The target was the DRTGG domain-containing protein from Paracholeplasma.

Target sequence: MAYLSTLLHNEQYQRLTGTEDSSFKGVFATDLLSTAIKHMRPDHILITLICSQSTLNVMSMLDLQIVILTQDALLTDAFIEKAKEAQITVIKTTYLTHEVIQDLVLRGLL

Starting minibinder sequence: SNSAADHARVDAYIRELLDAIKQGEPNETLKDKIVAIFNLLHETGLDDRKEDFMVQVIEVGPKYNPDFLRVLKEALREFEAANQ

Modelled complex:
């Protein structure tokens, strides 16, 4: 079990919503939302490049609380407002998916 | 083959649901139609379409019905309870 405050020590991550120091037990990376529906657990972080309203809707369906959006995603004000309303923590990074995984493993956060 | 006919039947049920969503039919009607689709997928052995079906309706439903994600969640829970 690890904490978002520790993850965010690396400046490559930027928190865009939420203020609480949530914990997590793992991550799951997918760019197919159907795969997220099939495999995600509520205490895991979703890692994806898909920054659409559908991502937030799927997260709400699955009671997911934290998403890391890869590849310097361009986010609208509407997306950010929807994430806040759904109490979803959005984190943005310049990393590719495998670079997020590598970073978290190397820092002992997985 | 039976598989092609089963897929066509699933497609017809999904079309009816999408029409019902766009027509503003009541939440209980939408829930029953969604449960019927989950059951049809299960009965025909097309369970592998369940997640794609859910993504499809998650993209459409909230545009027409502010309760849609809750309705879908209730339908899924009802289906899972019946098929544990």
């Amino acid at each position: 079990m690890a904490y978002l405050s520790t993850l965010l020590h690396n400046e490559q991550y930027q928190r865009l919503t939420g203020t609480e120091d949530s914990s997590f037990k793992g991550v799951f990376a997918t760019d197919l939302l159907s795969t997220a529906i099939k495999h995600m657990r509520p205490d895991h972080i979703l890692i994806t490049l898909i920054c659409s309203q559908s991502t937030l809707n799927v997260m709400s369906m699955l009671d997911l609380q934290i998403v890391i959006l890869t590849q310097d995603a361009l986010l609208t004000d509407a997306f950010i407002e929807k994430a806040k309303e759904a109490q979803i923590t959005v984190i943005k990074t310049t990393y590719l998916t495998h670079e997020v995984i590598q970073d978290l493993v190397l820092r002992g956060l997985l | 083959s039976n598989s092609a006919a089963d897929h066509a039947r699933v497609d017809a049920y999904i079309r009816e649901l999408l029409d019902a969503i766009k027509q503003g039919e009541p939440n209980e009607t939408l829930k029953d139609k969604i449960v019927a689709i989950f059951n049809l997928l299960h009965e025909t052995g097309l369970d592998d379409r369940k997640e794609d079906f859910m993504v499809q309706v998650i993209e459409v439903g909230p545009k027409y019905n502010p309760d849609f994600l809750r309705v879908l969640k209730e339908a899924l829970r009802e289906f899972e309870a019946a098929n544990q």

All structures and all effects on binding described here were computed, and none was measured.

The first variant changed binder Pro62 to Val in helix 3 and Leu76 to Val in helix 4. The old residues only grazed target Asn57 and Met61, respectively. The pair was predicted to improve binding and became the running best. Val62 rested against Asn57, while Val76 still only brushed Met61. Binder Glu59 gained a hydrogen bond to target Ser54, although binder Ile58 and Leu69 eased away from target Val58 and Asn57. Removing proline may have let helix 3 settle better, but neither change was tested alone.

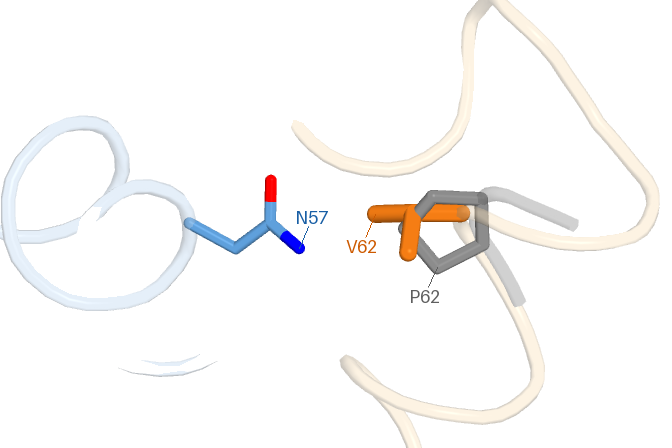
Pro62 to Val beside target Asn57, with the old side chain gray, the new one orange and target residues blue. Here and below, any dashes link polar atoms that lie close in one sampled model; the text goes by what most predictions agree on, which may be fewer bonds.

Next, binder Lys22 to Glu in helix 1 accompanied Val55 to Phe in helix 3. Lys22 had no lasting target contact, and Val55 lay against target Leu33 and Ser34. The modelled interaction got much weaker. Glu22 also made no stable contact, while Phe55 kept Leu33 but exchanged Ser34 for target Ile50 and Ser54. The ring may have fitted poorly in this setting, though an effect of the charge reversal could not be excluded.

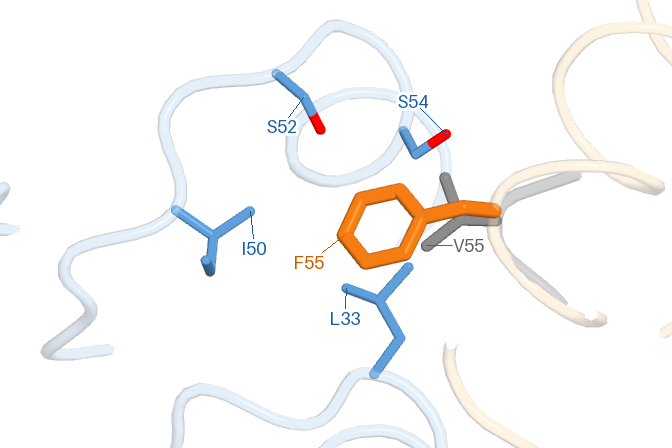
Val55 to Phe among target Leu33, Ile50, Ser52 and Ser54, with the old binder laid onto the new pose.

In binder helix 4, Leu72 to Val was paired with Val76 to Tyr. Leu72 sat against target Met61, which Val76 only brushed. This was expected to reduce affinity. Neither new residue held a target contact, and binder Lys73 lost its packing with Met61, although binder Leu69 regained target Asn57. Valine was probably too short to cover the methionine from position 72.

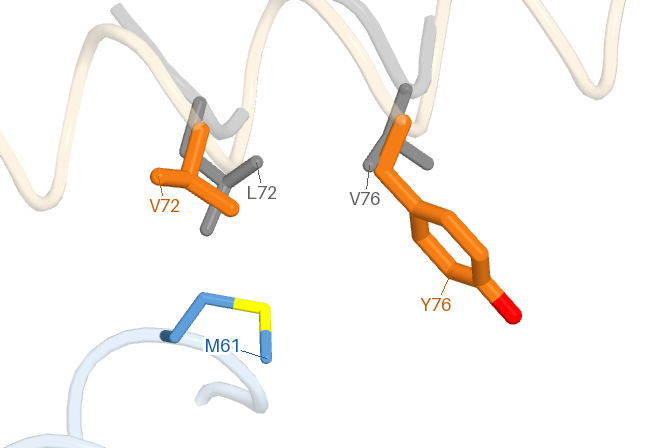
Leu72 to Val and Val76 to Tyr near target Met61.

Binder Glu51 to Val, in helix 3, came with Leu72 to Phe. Glu51 had lain across target Ser34, Ile37 and Lys38, and Leu72 against target Met61. By the model, this variant was far less likely to bind. It had no reliable placement from which to read contacts. A branched residue that suits helices poorly, or a ring crowding Met61, could have been responsible.

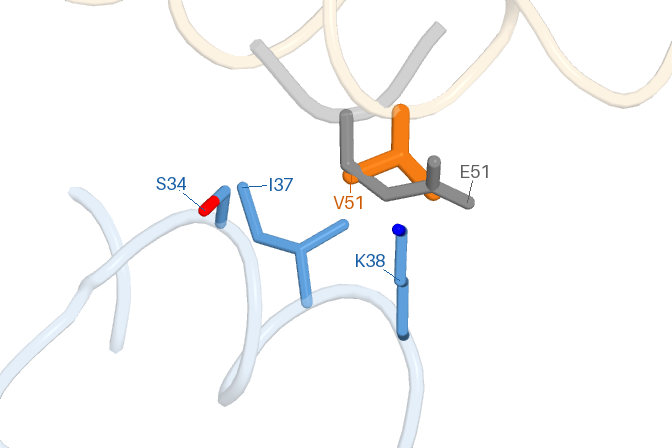
Glu51 to Val with target Ser34, Ile37 and Lys38.

Another variant combined binder Val55 to His with Lys73 to Phe. Val55 touched target Leu33 and Ser34. From helix 4, Lys73 made a hydrogen bond to the target's Ser60 backbone, packed against its Met61 and formed a salt bridge with its Asp63. The changes were predicted to impair binding severely. The binder shifted, with His55 meeting target Leu33 and Ser54, and Phe73 meeting target Ile37, Met61 and Leu62. Binder Glu51 traded its earlier packing for target Leu32 and hydrogen bonds to the Leu33 and Ser34 backbone. Lysine's polar links may have helped hold the original alignment.

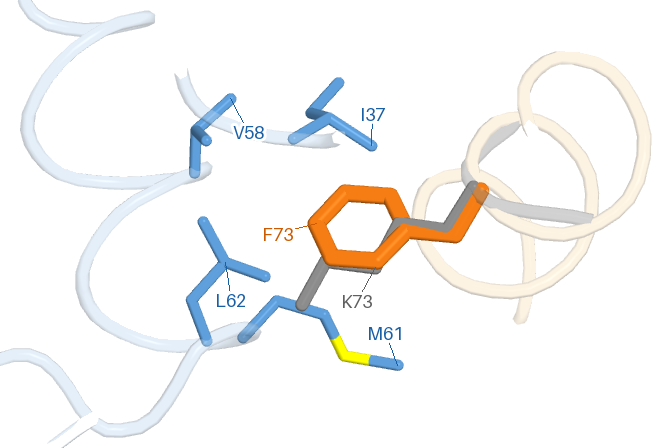
Lys73 to Phe among target Ile37, Val58, Met61 and Leu62, with the old binder laid onto the new pose.

Binder Glu51 to Ile and Met54 to Leu both fell in helix 3. Both old residues touched target Ile37, and Glu51 also reached target Ser34 and Lys38. Expected affinity fell sharply, and no dependable arrangement of the complex emerged. Branched side chains may have fitted around Ile37 less easily than the flexible originals.

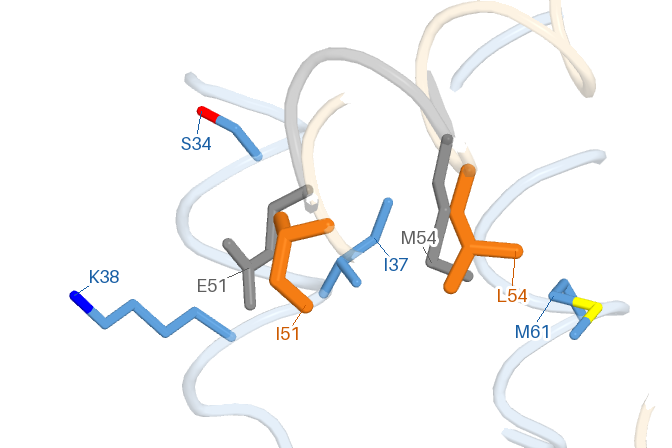
Glu51 to Ile and Met54 to Leu with target Ser34, Ile37, Lys38 and Met61.

Binder Glu51 to Lys was then tried with Leu72 to Ala, replacing the residue on target Ser34, Ile37 and Lys38 and one on target Met61. The modelled interaction became far weaker, and the binder's position was uncertain. Plausibly, the new lysine repelled Lys38, or alanine left Met61 poorly covered.

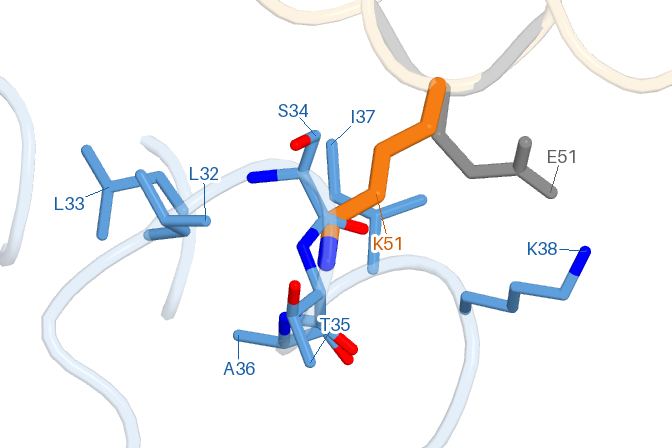
Glu51 to Lys near target Ser34, Ile37 and Lys38, with the variant laid onto the earlier design's pose.

The next changes were binder Glu59 to Tyr, in helix 3, and Lys73 to Met. Glu59 had hydrogen-bonded to target Ser54, while Lys73 engaged target Ser60, Met61 and Asp63. Binding became much less likely, by the model, which could not place the binder with confidence. Methionine resembles lysine's hydrocarbon stem but lacks its charged tip, so lost polar bonds were one likely cause, alongside tyrosine's bulk.

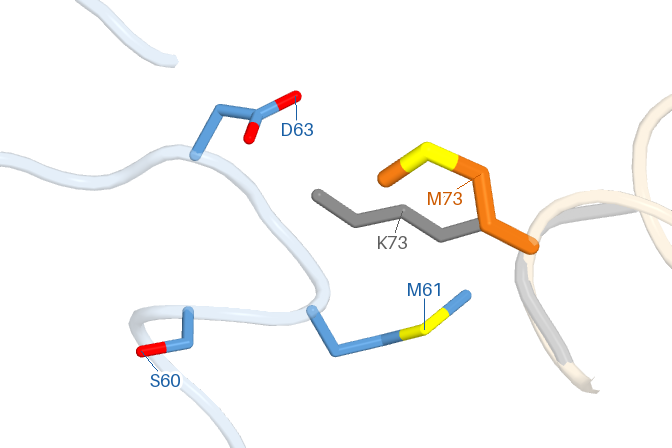
Lys73 to Met near target Ser60, Met61 and Asp63, with the variant laid onto the earlier design's pose.

Binder Glu51 to Ala was combined with Val55 to Phe. Glu51 had contacted target Ser34, Ile37 and Lys38, and Val55 target Leu33 and Ser34. The combination was expected to enhance affinity, and both changes entered the running best. Ala51 retained Ile37 and Lys38, while Phe55 spread across target Leu33, Ser34, Ile37 and Val58. The same ring had sat differently when Glu51 and Glu22 were present. A small neighbour one helical turn away may have let it reach this largely hydrophobic patch.

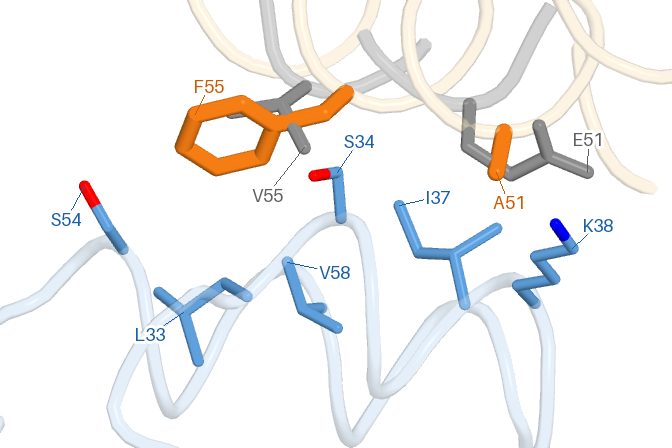
Val55 to Phe and Glu51 to Ala among target Leu33, Ser34, Ile37, Lys38, Ser54 and Val58.

On that background came binder Leu69 to Glu and Val76 to Asn, both in helix 4. Leu69 skimmed target Asn57, Ser60 and Met61, and Val76 now rested on Met61. These changes were predicted to impair binding greatly, leaving no trustworthy pose. Polar groups were probably poor partners for the greasy methionine side chain.

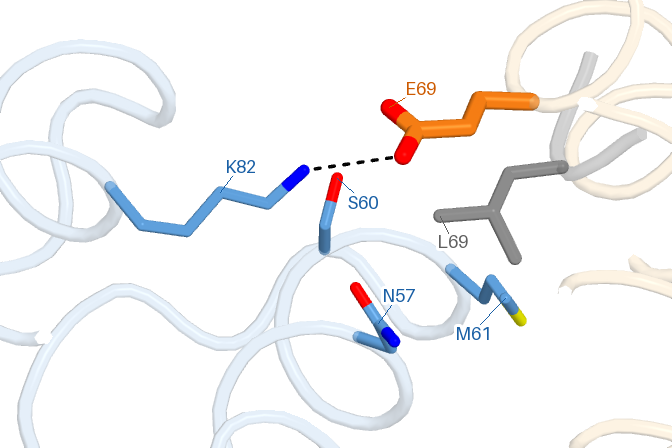
Leu69 to Glu with target Asn57, Ser60, Met61 and Lys82.

Binder Asp52 to Arg and Glu59 to Leu replaced helix 3 residues that hydrogen-bonded to target Ser34 and Ser54, respectively. The modelled interaction weakened drastically, and the new contacts could not be assigned. Neither replacement could accept a serine's hydrogen bond as a carboxylate does, which may explain the result.

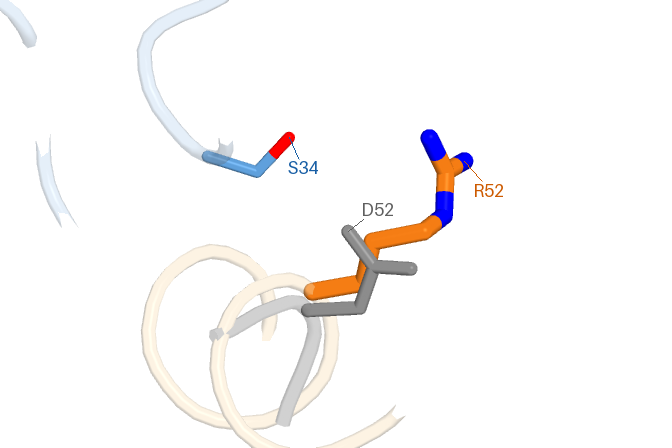
Asp52 to Arg beside target Ser34.

Binder Phe55 to Met went with Val62 to Ile. Phe55 covered target Leu33, Ser34, Ile37 and Val58, and Val62 leaned on target Asn57. The pair was expected to reduce affinity by a wide margin. Met55 kept the hydrophobic partners but lost Ser34, Ile62 only grazed Asn57, and binder Lys73 lost its hydrogen bond to the target Ser60 backbone. Both changes preserved hydrophobicity, which suggested that shape mattered too.

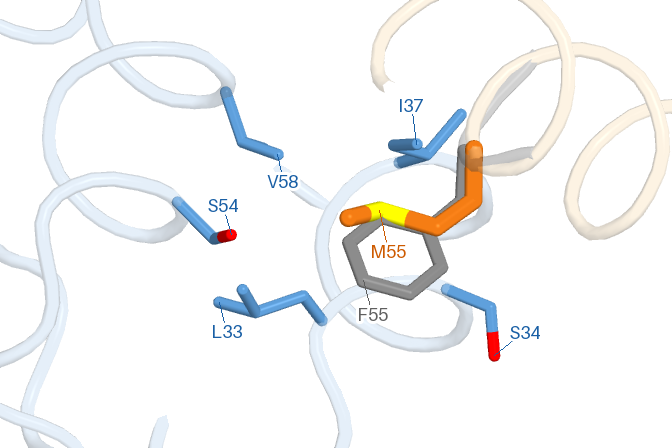
Phe55 to Met among target Leu33, Ser34, Ile37, Ser54 and Val58.

The following variant carried binder Leu69 to Phe and Val76 to Ser. Leu69 lightly touched target Asn57, Ser60 and Met61, and Val76 lay against Met61. The model rated it far less likely to bind. Phe69 pressed more closely on leucine's partners, but Ser76 held no contact. Binder Ala51 gained target Ser34, and binder Phe55 swapped that serine for target Ser54. Binder Ile58 replaced Val62 against Asn57, and binder Lys73 lost its bond to Ser60. The ring may have gained local contact at the cost of the wider fit.

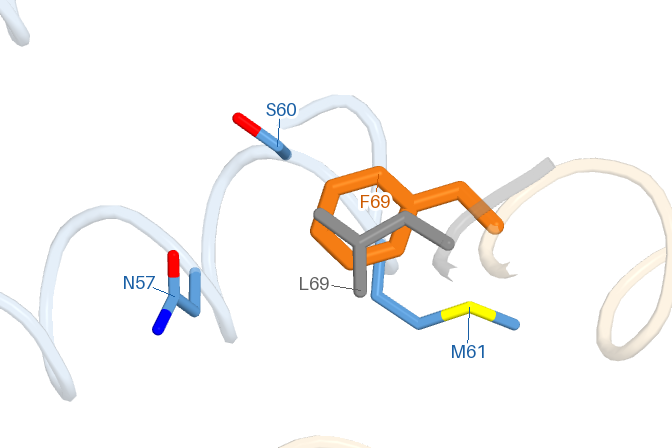
Leu69 to Phe with target Asn57, Ser60 and Met61.

Binder Glu59 to Ile and Leu72 to Ile altered the hydrogen-bond partner of target Ser54 and a packing partner of target Met61. Predicted binding was badly impaired, with no settled position for the binder. Losing the hydrogen bond was a plausible cause, though isoleucine's different branching at position 72 may also have mattered.

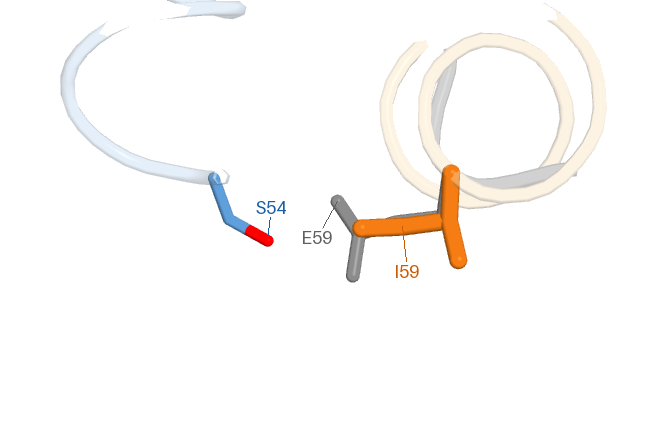
Glu59 to Ile beside target Ser54.

Binder Leu69 to Tyr was tested with Lys73 to Gly. Leu69 brushed target Asn57, Ser60 and Met61, while Lys73 engaged target Ser60, Met61 and Asp63. The modelled interaction got much weaker, and its geometry was unresolved. Glycine could form no salt bridge and may have loosened helix 4, while tyrosine may have been too bulky.

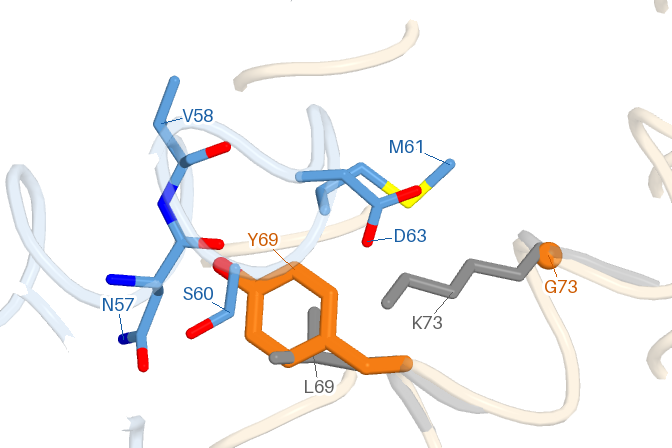
Leu69 to Tyr and Lys73 to Gly near target Asn57, Ser60, Met61 and Asp63, with the variant laid onto the earlier design's pose.

Binder Glu59 to Met and Leu72 to Lys again replaced the residues bonded to target Ser54 and resting on target Met61. A large loss of affinity was expected, and the model offered no credible pose. The likely costs were a missing hydrogen bond and a charge placed against methionine.

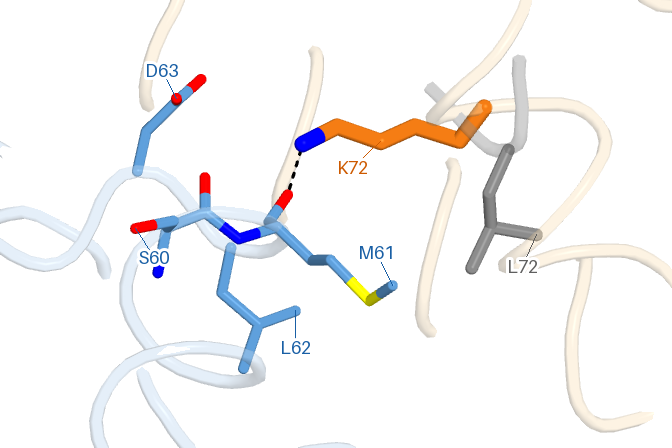
Leu72 to Lys with target Ser60, Met61, Leu62 and Asp63.

Binder Leu17 to Val, in helix 1, accompanied Leu69 to Ile. Leu17 had no persistent target contact, and Leu69 skimmed target Asn57, Ser60 and Met61. The modelled interaction got stronger, making this the running best. Val17 stayed out of contact, while Ile69 nestled against Ser60 and Met61. Closer packing without added bulk was a likely reason, although an indirect contribution from Val17 remained possible.

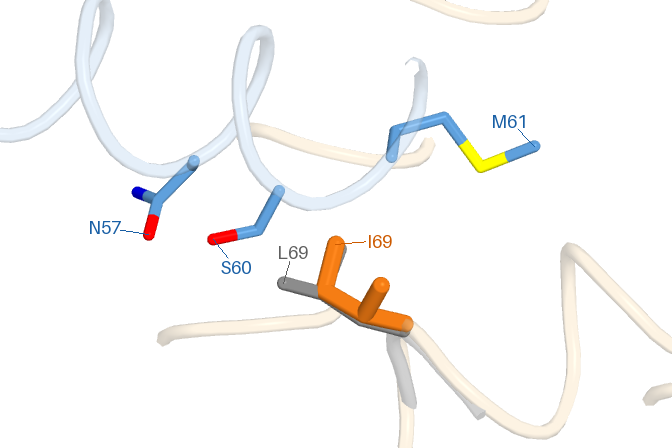
Leu69 to Ile with target Asn57, Ser60 and Met61.

Binder Ala51 to Leu was paired with Leu72 to Arg. Ala51 sat against target Ile37 and Lys38, and Leu72 against target Met61. By the model, the variant was much less likely to bind, and it could not be positioned reliably. Leucine may have crowded binder Phe55, and arginine probably suited the nonpolar contact poorly.

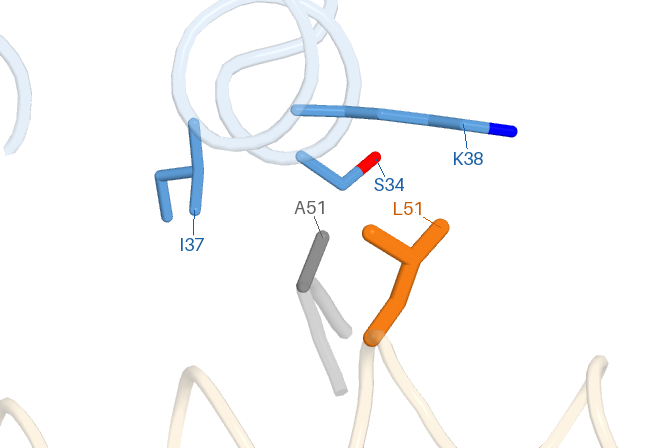
Ala51 to Leu with target Ser34, Ile37 and Lys38.

The best design overall carried Leu17 to Val, Glu51 to Ala, Val55 to Phe, Pro62 to Val, Leu69 to Ile and Leu76 to Val. It was predicted to bind far better than the starting design, with a confidently modelled interface.

Final sequence: SNSAADHARVDAYIREVLDAIKQGEPNETLKDKIVAIFNLLHETGLDDRKADFMFQVIEVGVKYNPDFIRVLKEAVREFEAANQ

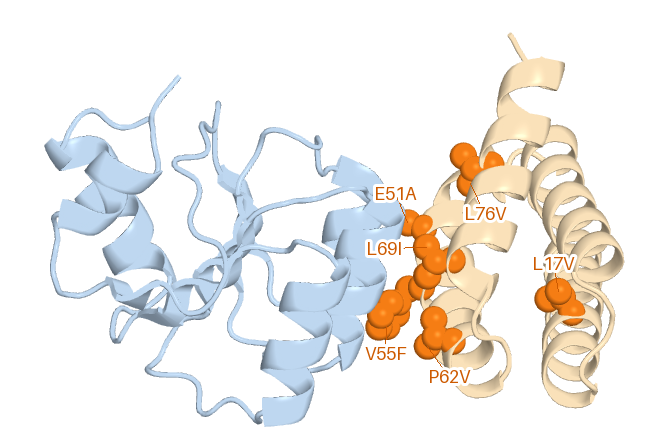
The whole final complex, with the target pale blue, the binder pale orange and side chains that differ from the start as orange spheres.

The predictions favored a binder whose helices 3 and 4 covered the target's hydrophobic side chains while keeping polar bonds around them. On helix 3, that meant aromatic Phe55 against target Leu33, Ser34, Ile37 and Val58, together with small Ala51 against target Ile37 and Lys38. Binder Asp52 and Glu59 supplied carboxylates for target Ser34 and Ser54, and compact binder Val62 met target Asn57. Target Met61 was surrounded by the binder's medium-sized nonpolar Met54, Ile58, Ile69 and Leu72. Binder Lys73 added its stem to that cluster and offered its charged tip to the target's Ser60 backbone and Asp63.

The predictions disfavored variants that gave up binder Asp52, Glu59, Leu72 or Lys73, put a branched or positive residue at position 51, a ring or negative charge at 69, or a polar group at 76. Every variant carried two changes, so these preferences were inferred from combinations, and the two outcomes for Phe55 suggested that a side chain is best judged together with its neighbours.